Interviewer: We start with an antibody Fv modelled against an acylphosphatase from an Erysipelotrichaceae bacterium.

The target sequence is MENNIRYLMIAQGRVQRVGFRNYCRLYALKNNITGSVKNLDNDMVQIEAQGTKENLDKFIKAIKLGNMFIRVDDLSFKKIPLKENEKNFITIY

The starting design is VH: QVQLVQSGAEVKKPGSSVKVSCKASGGSFSYERMSWVRQAPGQGLEWMGSIIPKFDIKNYAQKFQGRVTITADESTSTAYMELSSLRSEDTAVYYCARDRVQRGYHWGQGTLVTVSS VL: DIQMTQSPSSVSASVGDRVTITCRASQGISSWLNWYQQKPGKAPKLLIYAASRLESGVPSRFSGSGSGTDFTLTISSLQPEDFATYYCQQTYNSRTFGQGTKVEIK

Here is the predicted structure of the unmutated complex.
């Protein structure tokens, strides 16, 4: 029934050690997004996000906006296969 | 430190394809976006597309969708841009560039592709 | 794709002049805009990123401003090495360059 999409996203900029993963989790909750977020070894952050197109667009807009500590300079993403029965948005360490 | 060396100039007939290579040395090839930009004689810069090699995240400008294919080989640190169904208006210098917004772009030397009958 | 329109197409100016170049996006791009300088036979060089942030090593006579759809590059006092072509580039959704502005010696 739902028109869900799943994205793999890569964020670059001032996105590590600035509260970005928690920011992603909070905005995922606000927009009914399930998935995960983790730091990569190269100052990048990987996000998997699943939800409706409308909710993903709101989530992406929030990520691009950031705050006084978080500055996203680039956000790239592609569609990936849906994940069944995913209920949460989690941080992977 | 980061160096981008592109393949040599090519002369092509209309309707054929060209594949330009861009070998990177230094830096972290797999995780950094590699963009392809062309510049026709006397014209401005035209972004064609990009890849983040590790994740195979590809984006193409709408104008080139369906004609351009961008790939990467992590083992050789080489990116490729293939443009098919060439026309005379595709005559241009083709650049690869490391697309690092925070640190400026590192550009290859350019590859002249001439399309003529 | 987001279209980027620069004005003017060219400007004829003297050393010491203030030069202003504008760039308009076809939709809002927040502050996700870069400015590049290109001299003949050379690859473009980044001047300004995030609309207003000066790239390291770029002279302070260069400045950028704007947000949303309207952006400006200003050269406060033109120097001989500043005669070049300037491009804006949006990075909000994919990438798009403006058509360029050539700054020529008068």
């Amino acid at each position: 029934m739902e028109n869900n999409i799943r994205y793999l996203m890569i964020a670059q900029g001032r996105v590590q050690r600035v509260g970005f993963r928690n920011y992603c989790r909070l905005y995922a909750l606000k927009n009914n997004i399930t998935g995960s977020v983790k730091n990569l070894d190269n100052d990048m952050v990987q996000i998997e996000a699943q939800g409706t197109k409308e909710n993903l667009d709101k989530f992406i807009k929030a990520i691009k906006l950031g705050n006084m500590f978080i500055r996203v300079d680039d956000l790239s993403f592609k569609k990936i296969p849906l994940k069944e029965n995913e209920k949460n948005f989690i941080t992977i360490y | 430190q980061v160096q981008l060396v592109q393949s040599g100039a090519e002369v092509k007939k209309p309707g054929s394809s060209v594949k330009v290579s861009c070998k990177a040395s230094g830096g972290s090839f797999s995780y950094e976006r590699m963009s392809w930009v062309r510049q026709a004689p006397g014209q401005g810069l035209e972004w064609m597309g990009s890849i983040i090699p590790k994740f195979d995240i590809k984006n193409y400008a709408q104008k080139f969708q369906g004609r351009v294919t961008i790939t990467a080989d992590e083992s050789t640190s080489t990116a490729y841009m293939e443009l098919s169904s060439l026309r005379s208006e595709d005559t241009a210098v083709y650049y690869c560039a490391r697309d690092r917004v925070q640190r400026g772009y590192h550009w290859g030397q350019g590859t002249l592709v001439t399309v003529s009958s | 794709d987001i279209q980027m329109t620069q004005s003017p197409s060219s400007v004829s100016a003297s050393v010491g002049d203030r030069v202003t170049i504008t760039c308009r996006a076809s939709q809002g791009i927040s502050s996700w805009l870069n400015w590049y300088q290109q001299k003949p036979g050379k690859a473009p060089k980044l001047l300004i990123y995030a609309a207003s942030r000066l790239e390291s090593g770029v002279p302070s006579r260069f400045s950028g401003s704007g947000s949303g759809t309207d952006f400006t590059l200003t050269i406060s006092s033109l120097q001989p090495e500043d005669f070049a072509t300037y491009y804006c580039q949006q990075t909000y959704n994919s990438r798009t360059f403006g058509q360029g502005t050539k700054v020529e010696i008068k």

How does it sit?

Designer: Mostly across the target's strands, though every structure and binding outcome here is computed, not measured. Numbering runs sequentially along each chain. Heavy-chain Phe55 and Ile57 cover a largely hydrophobic patch around target Ile10. Heavy-chain Arg33 and light-chain Arg95 form salt bridges with target Asp74, while CDR-H3 meets Asp73. Light-chain Trp32 and Tyr92 reach Lys64 on a target helix.

Interviewer: What does light-chain R53Y+R95I do to predicted binding strength?

Designer: It falls sharply, and the mutant has no reliable pose. Arg53 in CDR-L2 lies near the like charge of target Arg71, so replacing it could ease repulsion. But isoleucine in CDR-L3 cannot make Arg95's salt bridge to Asp74. That loss may dominate, though the two substitutions can't be separated.

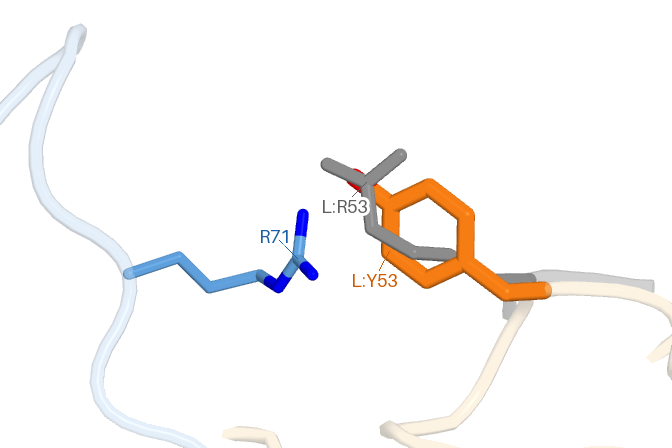
Light-chain R53Y is laid onto the starting pose near target Arg71, with the old side chain gray, the new one orange and target residues blue. Dashes in these pictures mark polar contacts in a single prediction; the text goes by what most predictions agree on, which may be fewer bonds.

Interviewer: How does heavy-chain Y31T+R33L fare against the starting design?

Designer: Far worse in the prediction, with no dependable placement. In CDR-H1, Tyr31 rests on target Asn42 and Met44, while Arg33 pairs with Asp74 and hydrogen-bonds to Ser76. Threonine has less reach, and leucine can make neither polar interaction. Either change could contribute.

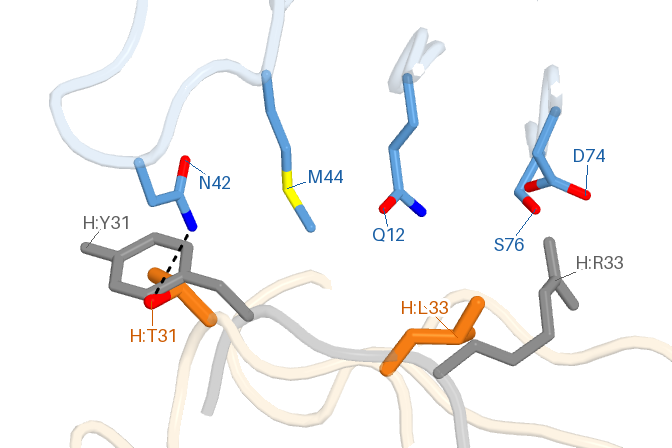
Heavy-chain Y31T+R33L is shown with target Gln12, Asn42, Met44, Asp74 and Ser76.

Interviewer: With heavy-chain F55G+V101Y, would binding suffer?

Designer: Yes, badly, according to the model, which finds no convincing pose. Glycine removes the CDR-H2 ring that covers target Leu8, Ile10 and Leu40. Tyrosine adds bulk in CDR-H3, where valine sits against Asp73. Lost packing and crowding are both plausible.

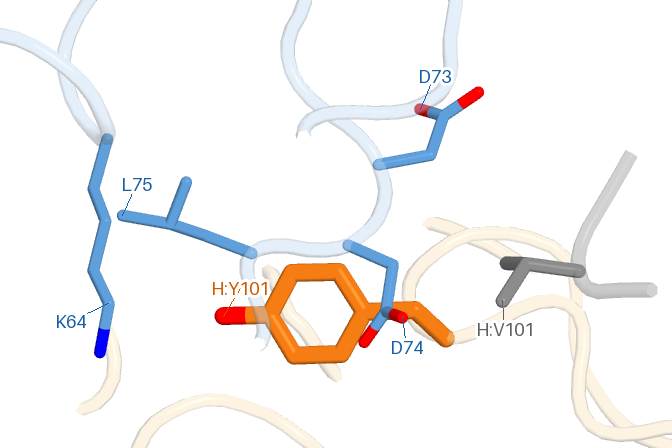
Heavy-chain V101Y is laid onto the starting pose beside target Lys64, Asp73, Asp74 and Leu75.

Interviewer: True or false: heavy-chain I52V+I57V boosts predicted affinity.

Designer: False; it drops steeply, and the pose becomes uncertain. Each CDR-H2 substitution removes just one carbon. Ile52 only grazes target Ser76, but Ile57 lies against Ile10, Ser76, Phe77 and Lys78. I suspect a close fit at 57 matters, although this pair doesn't isolate it.

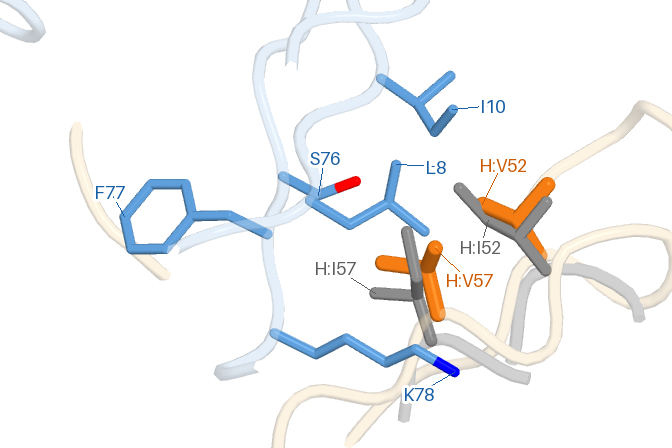
Heavy-chain I52V+I57V is shown with target Leu8, Ile10, Ser76, Phe77 and Lys78.

Interviewer: Is heavy-chain R33K bad news for binding?

Designer: No, it's good news in the prediction, and this becomes the best design so far. Lysine keeps both the salt bridge to target Asp74 and the hydrogen bond to Ser76. Its smaller charged tip may fit more easily, but the unchanged contacts don't explain the gain.

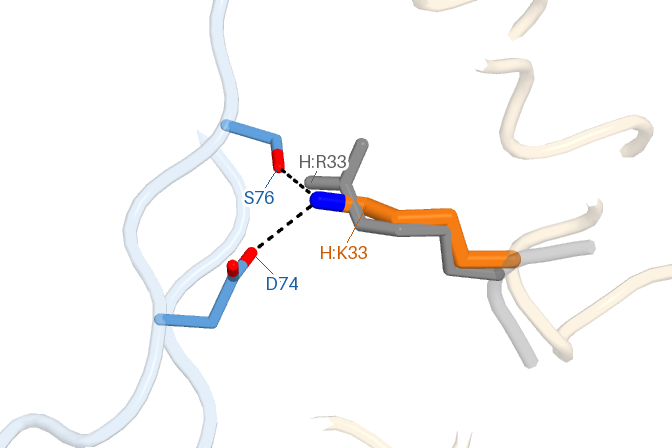
Heavy-chain R33K is shown with target Asp74 and Ser76.

Interviewer: With Lys33 carried forward, what is the impact of heavy-chain F55V?

Designer: Predicted binding strength decreases greatly. Valine still touches target Leu8 and Ile10 and keeps the backbone hydrogen bond to Lys78, but it no longer reaches Leu40. Heavy-chain Tyr31 picks up that contact, apparently without making up for the missing ring.

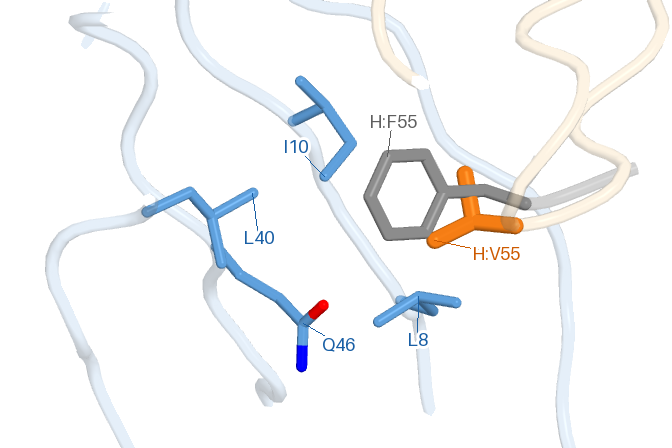
Heavy-chain F55V is shown with target Leu8, Ile10, Leu40 and Gln46.

Interviewer: How does heavy-chain D56I compare with the best design so far?

Designer: About equally in the model, so Asp56 stays. This CDR-H2 position hydrogen-bonds to target Lys78 through its backbone, which isoleucine does too. That probably explains the tolerance. Meanwhile, heavy-chain Val101 trades a contact with Asp74 for one with Gln12.

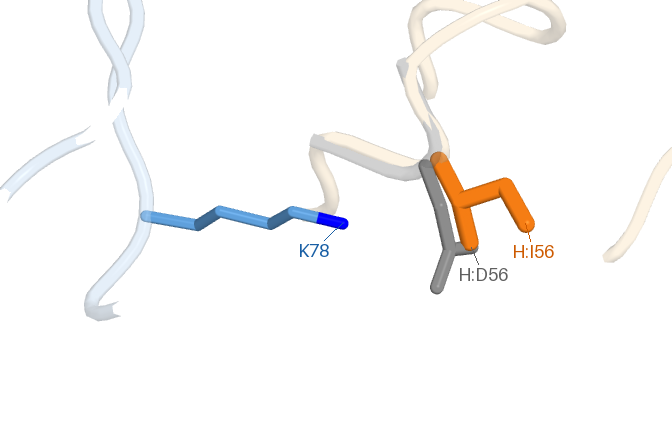
Heavy-chain D56I is shown with target Lys78.

Interviewer: Would heavy-chain I57W hurt binding?

Designer: Yes, severely, the prediction says, and no trustworthy pose remains. Isoleucine nestles against target Ile10 and the strand from Ser76 to Lys78. Tryptophan is also hydrophobic, but its broad, rigid rings probably don't fit that space.

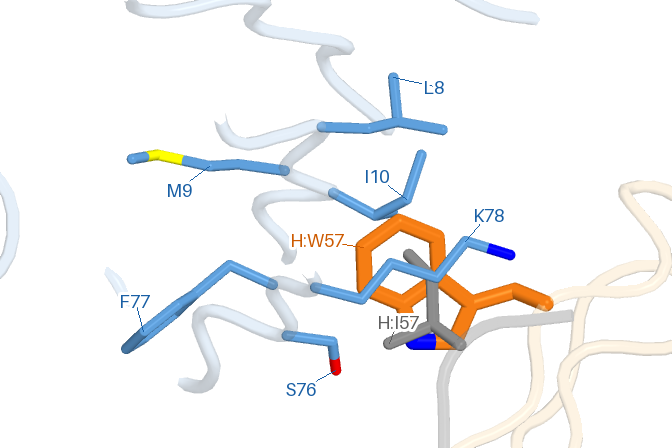
Heavy-chain I57W is shown with target Leu8, Met9, Ile10, Ser76, Phe77 and Lys78.

Interviewer: True or false: light-chain W32D raises predicted affinity.

Designer: False; it stays about level, and Trp32 is retained. In the best design so far, this CDR-L1 ring leans on target Arg71 and Asp73, whereas aspartate makes no lasting contact. The ring's packing seems dispensable at this stage.

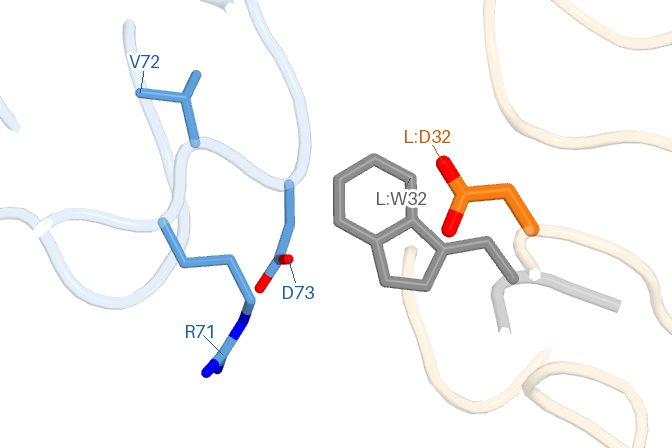
Light-chain W32D is shown with target Arg71, Val72 and Asp73.

Interviewer: Is heavy-chain F55S bad news?

Designer: Yes, very bad for predicted binding, with the pose left unresolved. Small, polar serine can't cover target Leu8, Ile10 and Leu40 as phenylalanine does. Together with the valine mutant, this suggests the patch needs a large nonpolar partner.

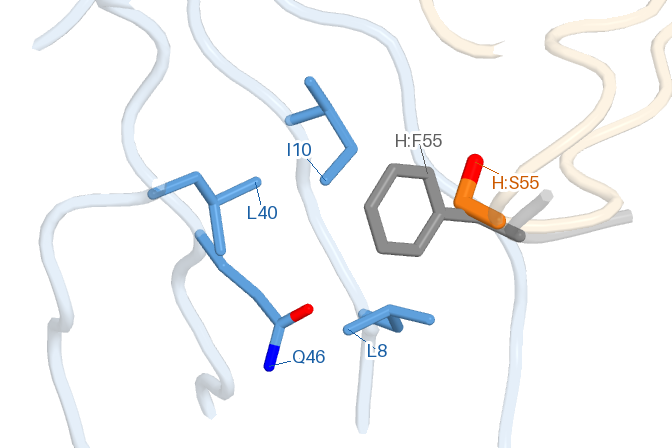
Heavy-chain F55S is shown with target Leu8, Ile10, Leu40 and Gln46.

Interviewer: What effect does heavy-chain V101P have?

Designer: Predicted binding strength increases, making this the best design so far. Proline keeps valine's contacts with target Asp73 and Asp74 and adds Gln12. Valine also reaches Gln12 in the D56I mutant without an overall gain, so proline's stiffening of CDR-H3 may matter more than that contact.

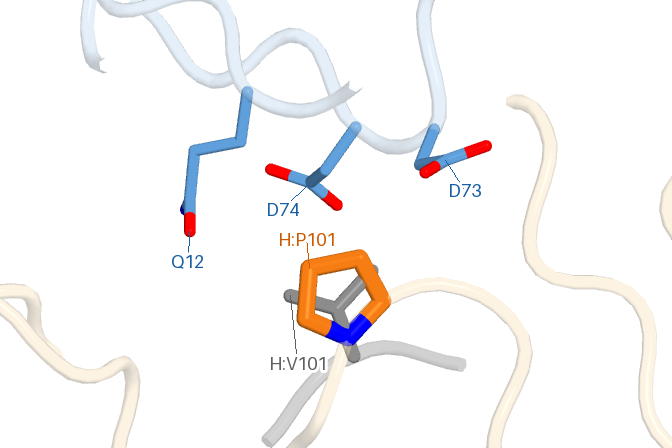
Heavy-chain V101P is shown with target Gln12, Asp73 and Asp74.

Interviewer: With Lys33 and Pro101 in place, how does light-chain S30L fare?

Designer: About the same in the prediction, so it isn't adopted. Ser30 in CDR-L1 has no consistent contact, while leucine reaches target Lys64 and Leu65. Extra packing here, probably at the rim of the interface, brings no clear benefit.

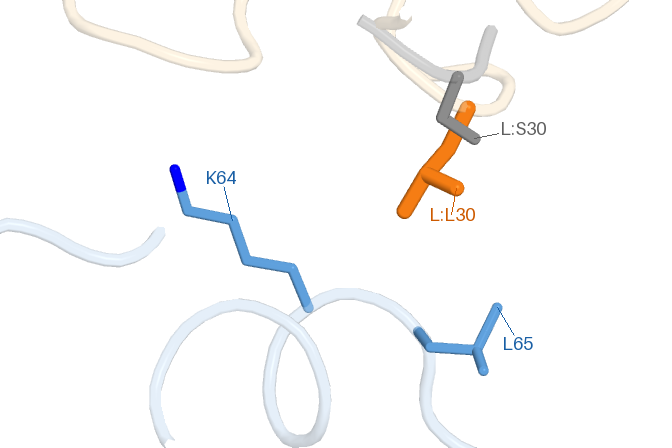
Light-chain S30L is shown with target Lys64 and Leu65.

Interviewer: Would binding suffer with heavy-chain I57H?

Designer: Yes, modelled binding suffers heavily. Histidine hydrogen-bonds to target Ser76, including its backbone, and touches Leu8, but gives up Phe77. Neighbouring heavy-chain residues gain some packing, yet Phe55 loses its backbone hydrogen bond to Lys78. A polar ring seems to disturb the fit that isoleucine provides.

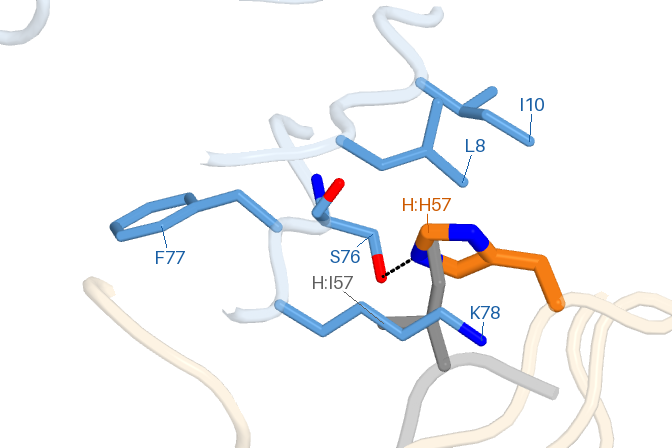
Heavy-chain I57H is shown with target Leu8, Ile10, Ser76, Phe77 and Lys78.

Interviewer: True or false: heavy-chain P101R improves predicted affinity.

Designer: False; it goes far down. Arginine looks suited to target Asp73 and Asp74, but it touches them without forming a salt bridge and loses Gln12. Light-chain Trp32 and Tyr92 also lose their packing on Lys64, and Trp32 leaves Asp74. The long side chain may unsettle how the light chain sits.

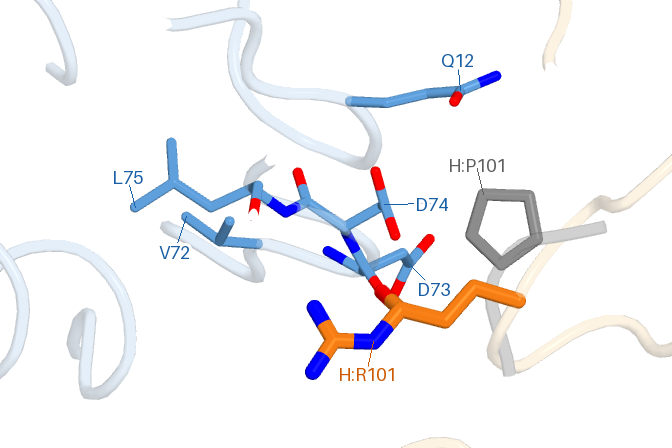
Heavy-chain P101R is shown with target Gln12, Val72, Asp73, Asp74 and Leu75.

Interviewer: Is heavy-chain Y31I bad for binding?

Designer: Neither good nor bad in the model, and Tyr31 stays. Isoleucine rests on the same target residues, Asn42 in a loop and Met44 in a strand. Nonpolar bulk appears sufficient, without the ring or hydroxyl.

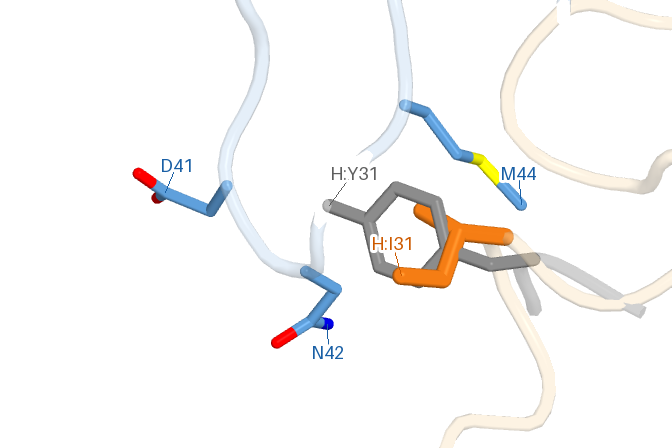
Heavy-chain Y31I is shown with target Asp41, Asn42 and Met44.

Interviewer: How does heavy-chain I52L affect binding strength?

Designer: It's predicted to be essentially unaffected, so Ile52 remains. Isoleucine brushes target Ser76, while leucine settles against Ile10. Heavy-chain Phe55 and Ile57 already cover Ile10, which may be why another contact adds little.

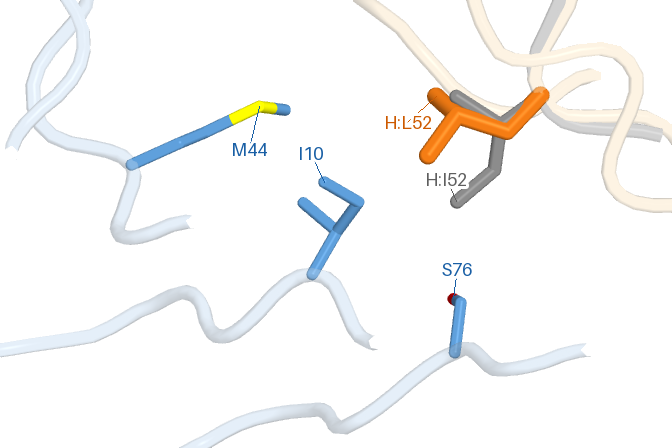
Heavy-chain I52L is shown with target Ile10, Met44 and Ser76.

Interviewer: How does heavy-chain K58I+Q102G compare with the best design so far?

Designer: It fares better in the prediction and takes over. Position 58 in CDR-H2 makes no stable target contact with either residue. In CDR-H3, Gln102 by now only packs against target Asp73, whereas glycine forms a backbone-to-backbone hydrogen bond with it. Heavy-chain Phe55 also gains Met44. Glycine may let the loop approach more closely, but neither substitution can be credited alone.

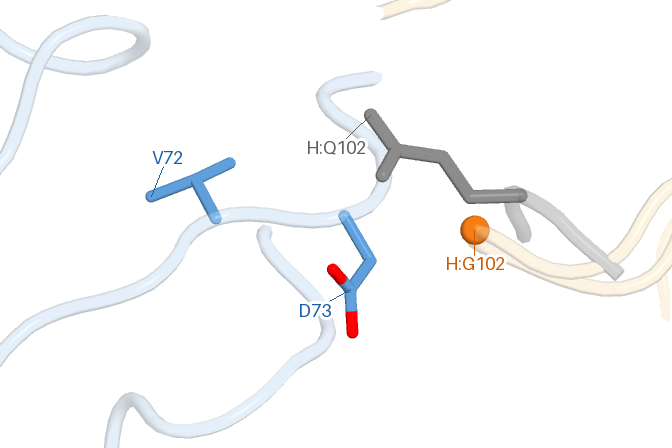
Heavy-chain Q102G is shown with target Val72 and Asp73.

Interviewer: On that design, would heavy-chain F55G weaken binding?

Designer: Yes, predicted binding suffers, so Phe55 stays. Glycine keeps the backbone hydrogen bond to target Lys78 but gives up Ile10, Leu40 and Met44. Heavy-chain Asn59 gains a hydrogen bond to the Phe77 backbone, while Pro101 loses Asp74. The drop is milder than with valine or serine, possibly because the rest of the interface has since improved.

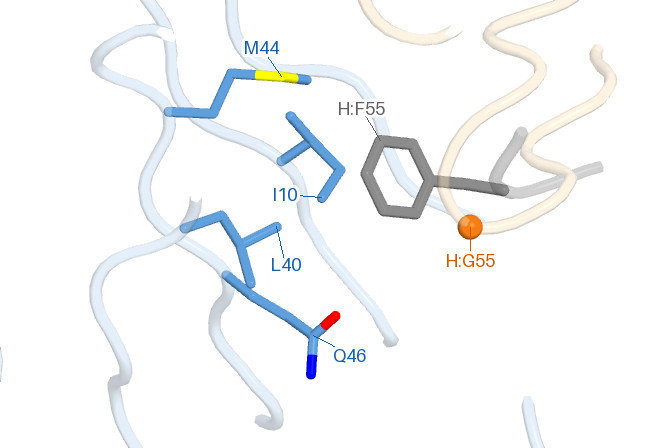
Heavy-chain F55G is shown with target Ile10, Leu40, Met44 and Gln46.

Interviewer: Which design comes out best overall?

Designer: The one carrying heavy-chain R33K+K58I+V101P+Q102G, with the light chain unchanged. It is predicted to bind far better than the start, with a confidently modelled interface.

Its sequence is VH: QVQLVQSGAEVKKPGSSVKVSCKASGGSFSYEKMSWVRQAPGQGLEWMGSIIPKFDIINYAQKFQGRVTITADESTSTAYMELSSLRSEDTAVYYCARDRPGRGYHWGQGTLVTVSS VL: DIQMTQSPSSVSASVGDRVTITCRASQGISSWLNWYQQKPGKAPKLLIYAASRLESGVPSRFSGSGSGTDFTLTISSLQPEDFATYYCQQTYNSRTFGQGTKVEIK

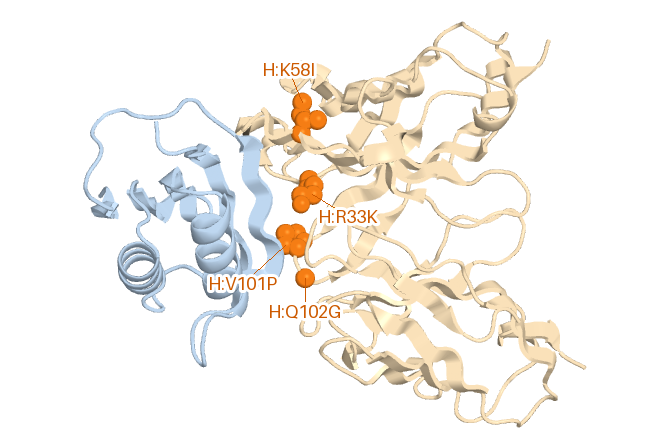
The final complex shows the target in pale blue, the binder in pale orange and side chains that differ from the start as orange spheres.

Interviewer: What does this target want from a binder?

Designer: The predictions favor shape-matched hydrophobic residues on its strands: heavy-chain Phe55 over target Ile10, Leu40 and Met44, and Ile57 against Ile10 and Ser76 to Lys78. They favor lysine over arginine at heavy-chain 33, facing Asp74 and Ser76. Light-chain Arg95 also pairs with Asp74 and seems worth keeping, though it is never changed alone. Beside Asp73, they favor compact CDR-H3 residues: Pro101, and Gly102 in company with Ile58.

Heavy-chain 31, 52 and 56 and light-chain 30 and 32 tolerate their single substitutions without clear gain. The predictions argue against shrinking heavy-chain 55, putting a bulky or polar ring at 57, or placing arginine at 101 just because the target is acidic there.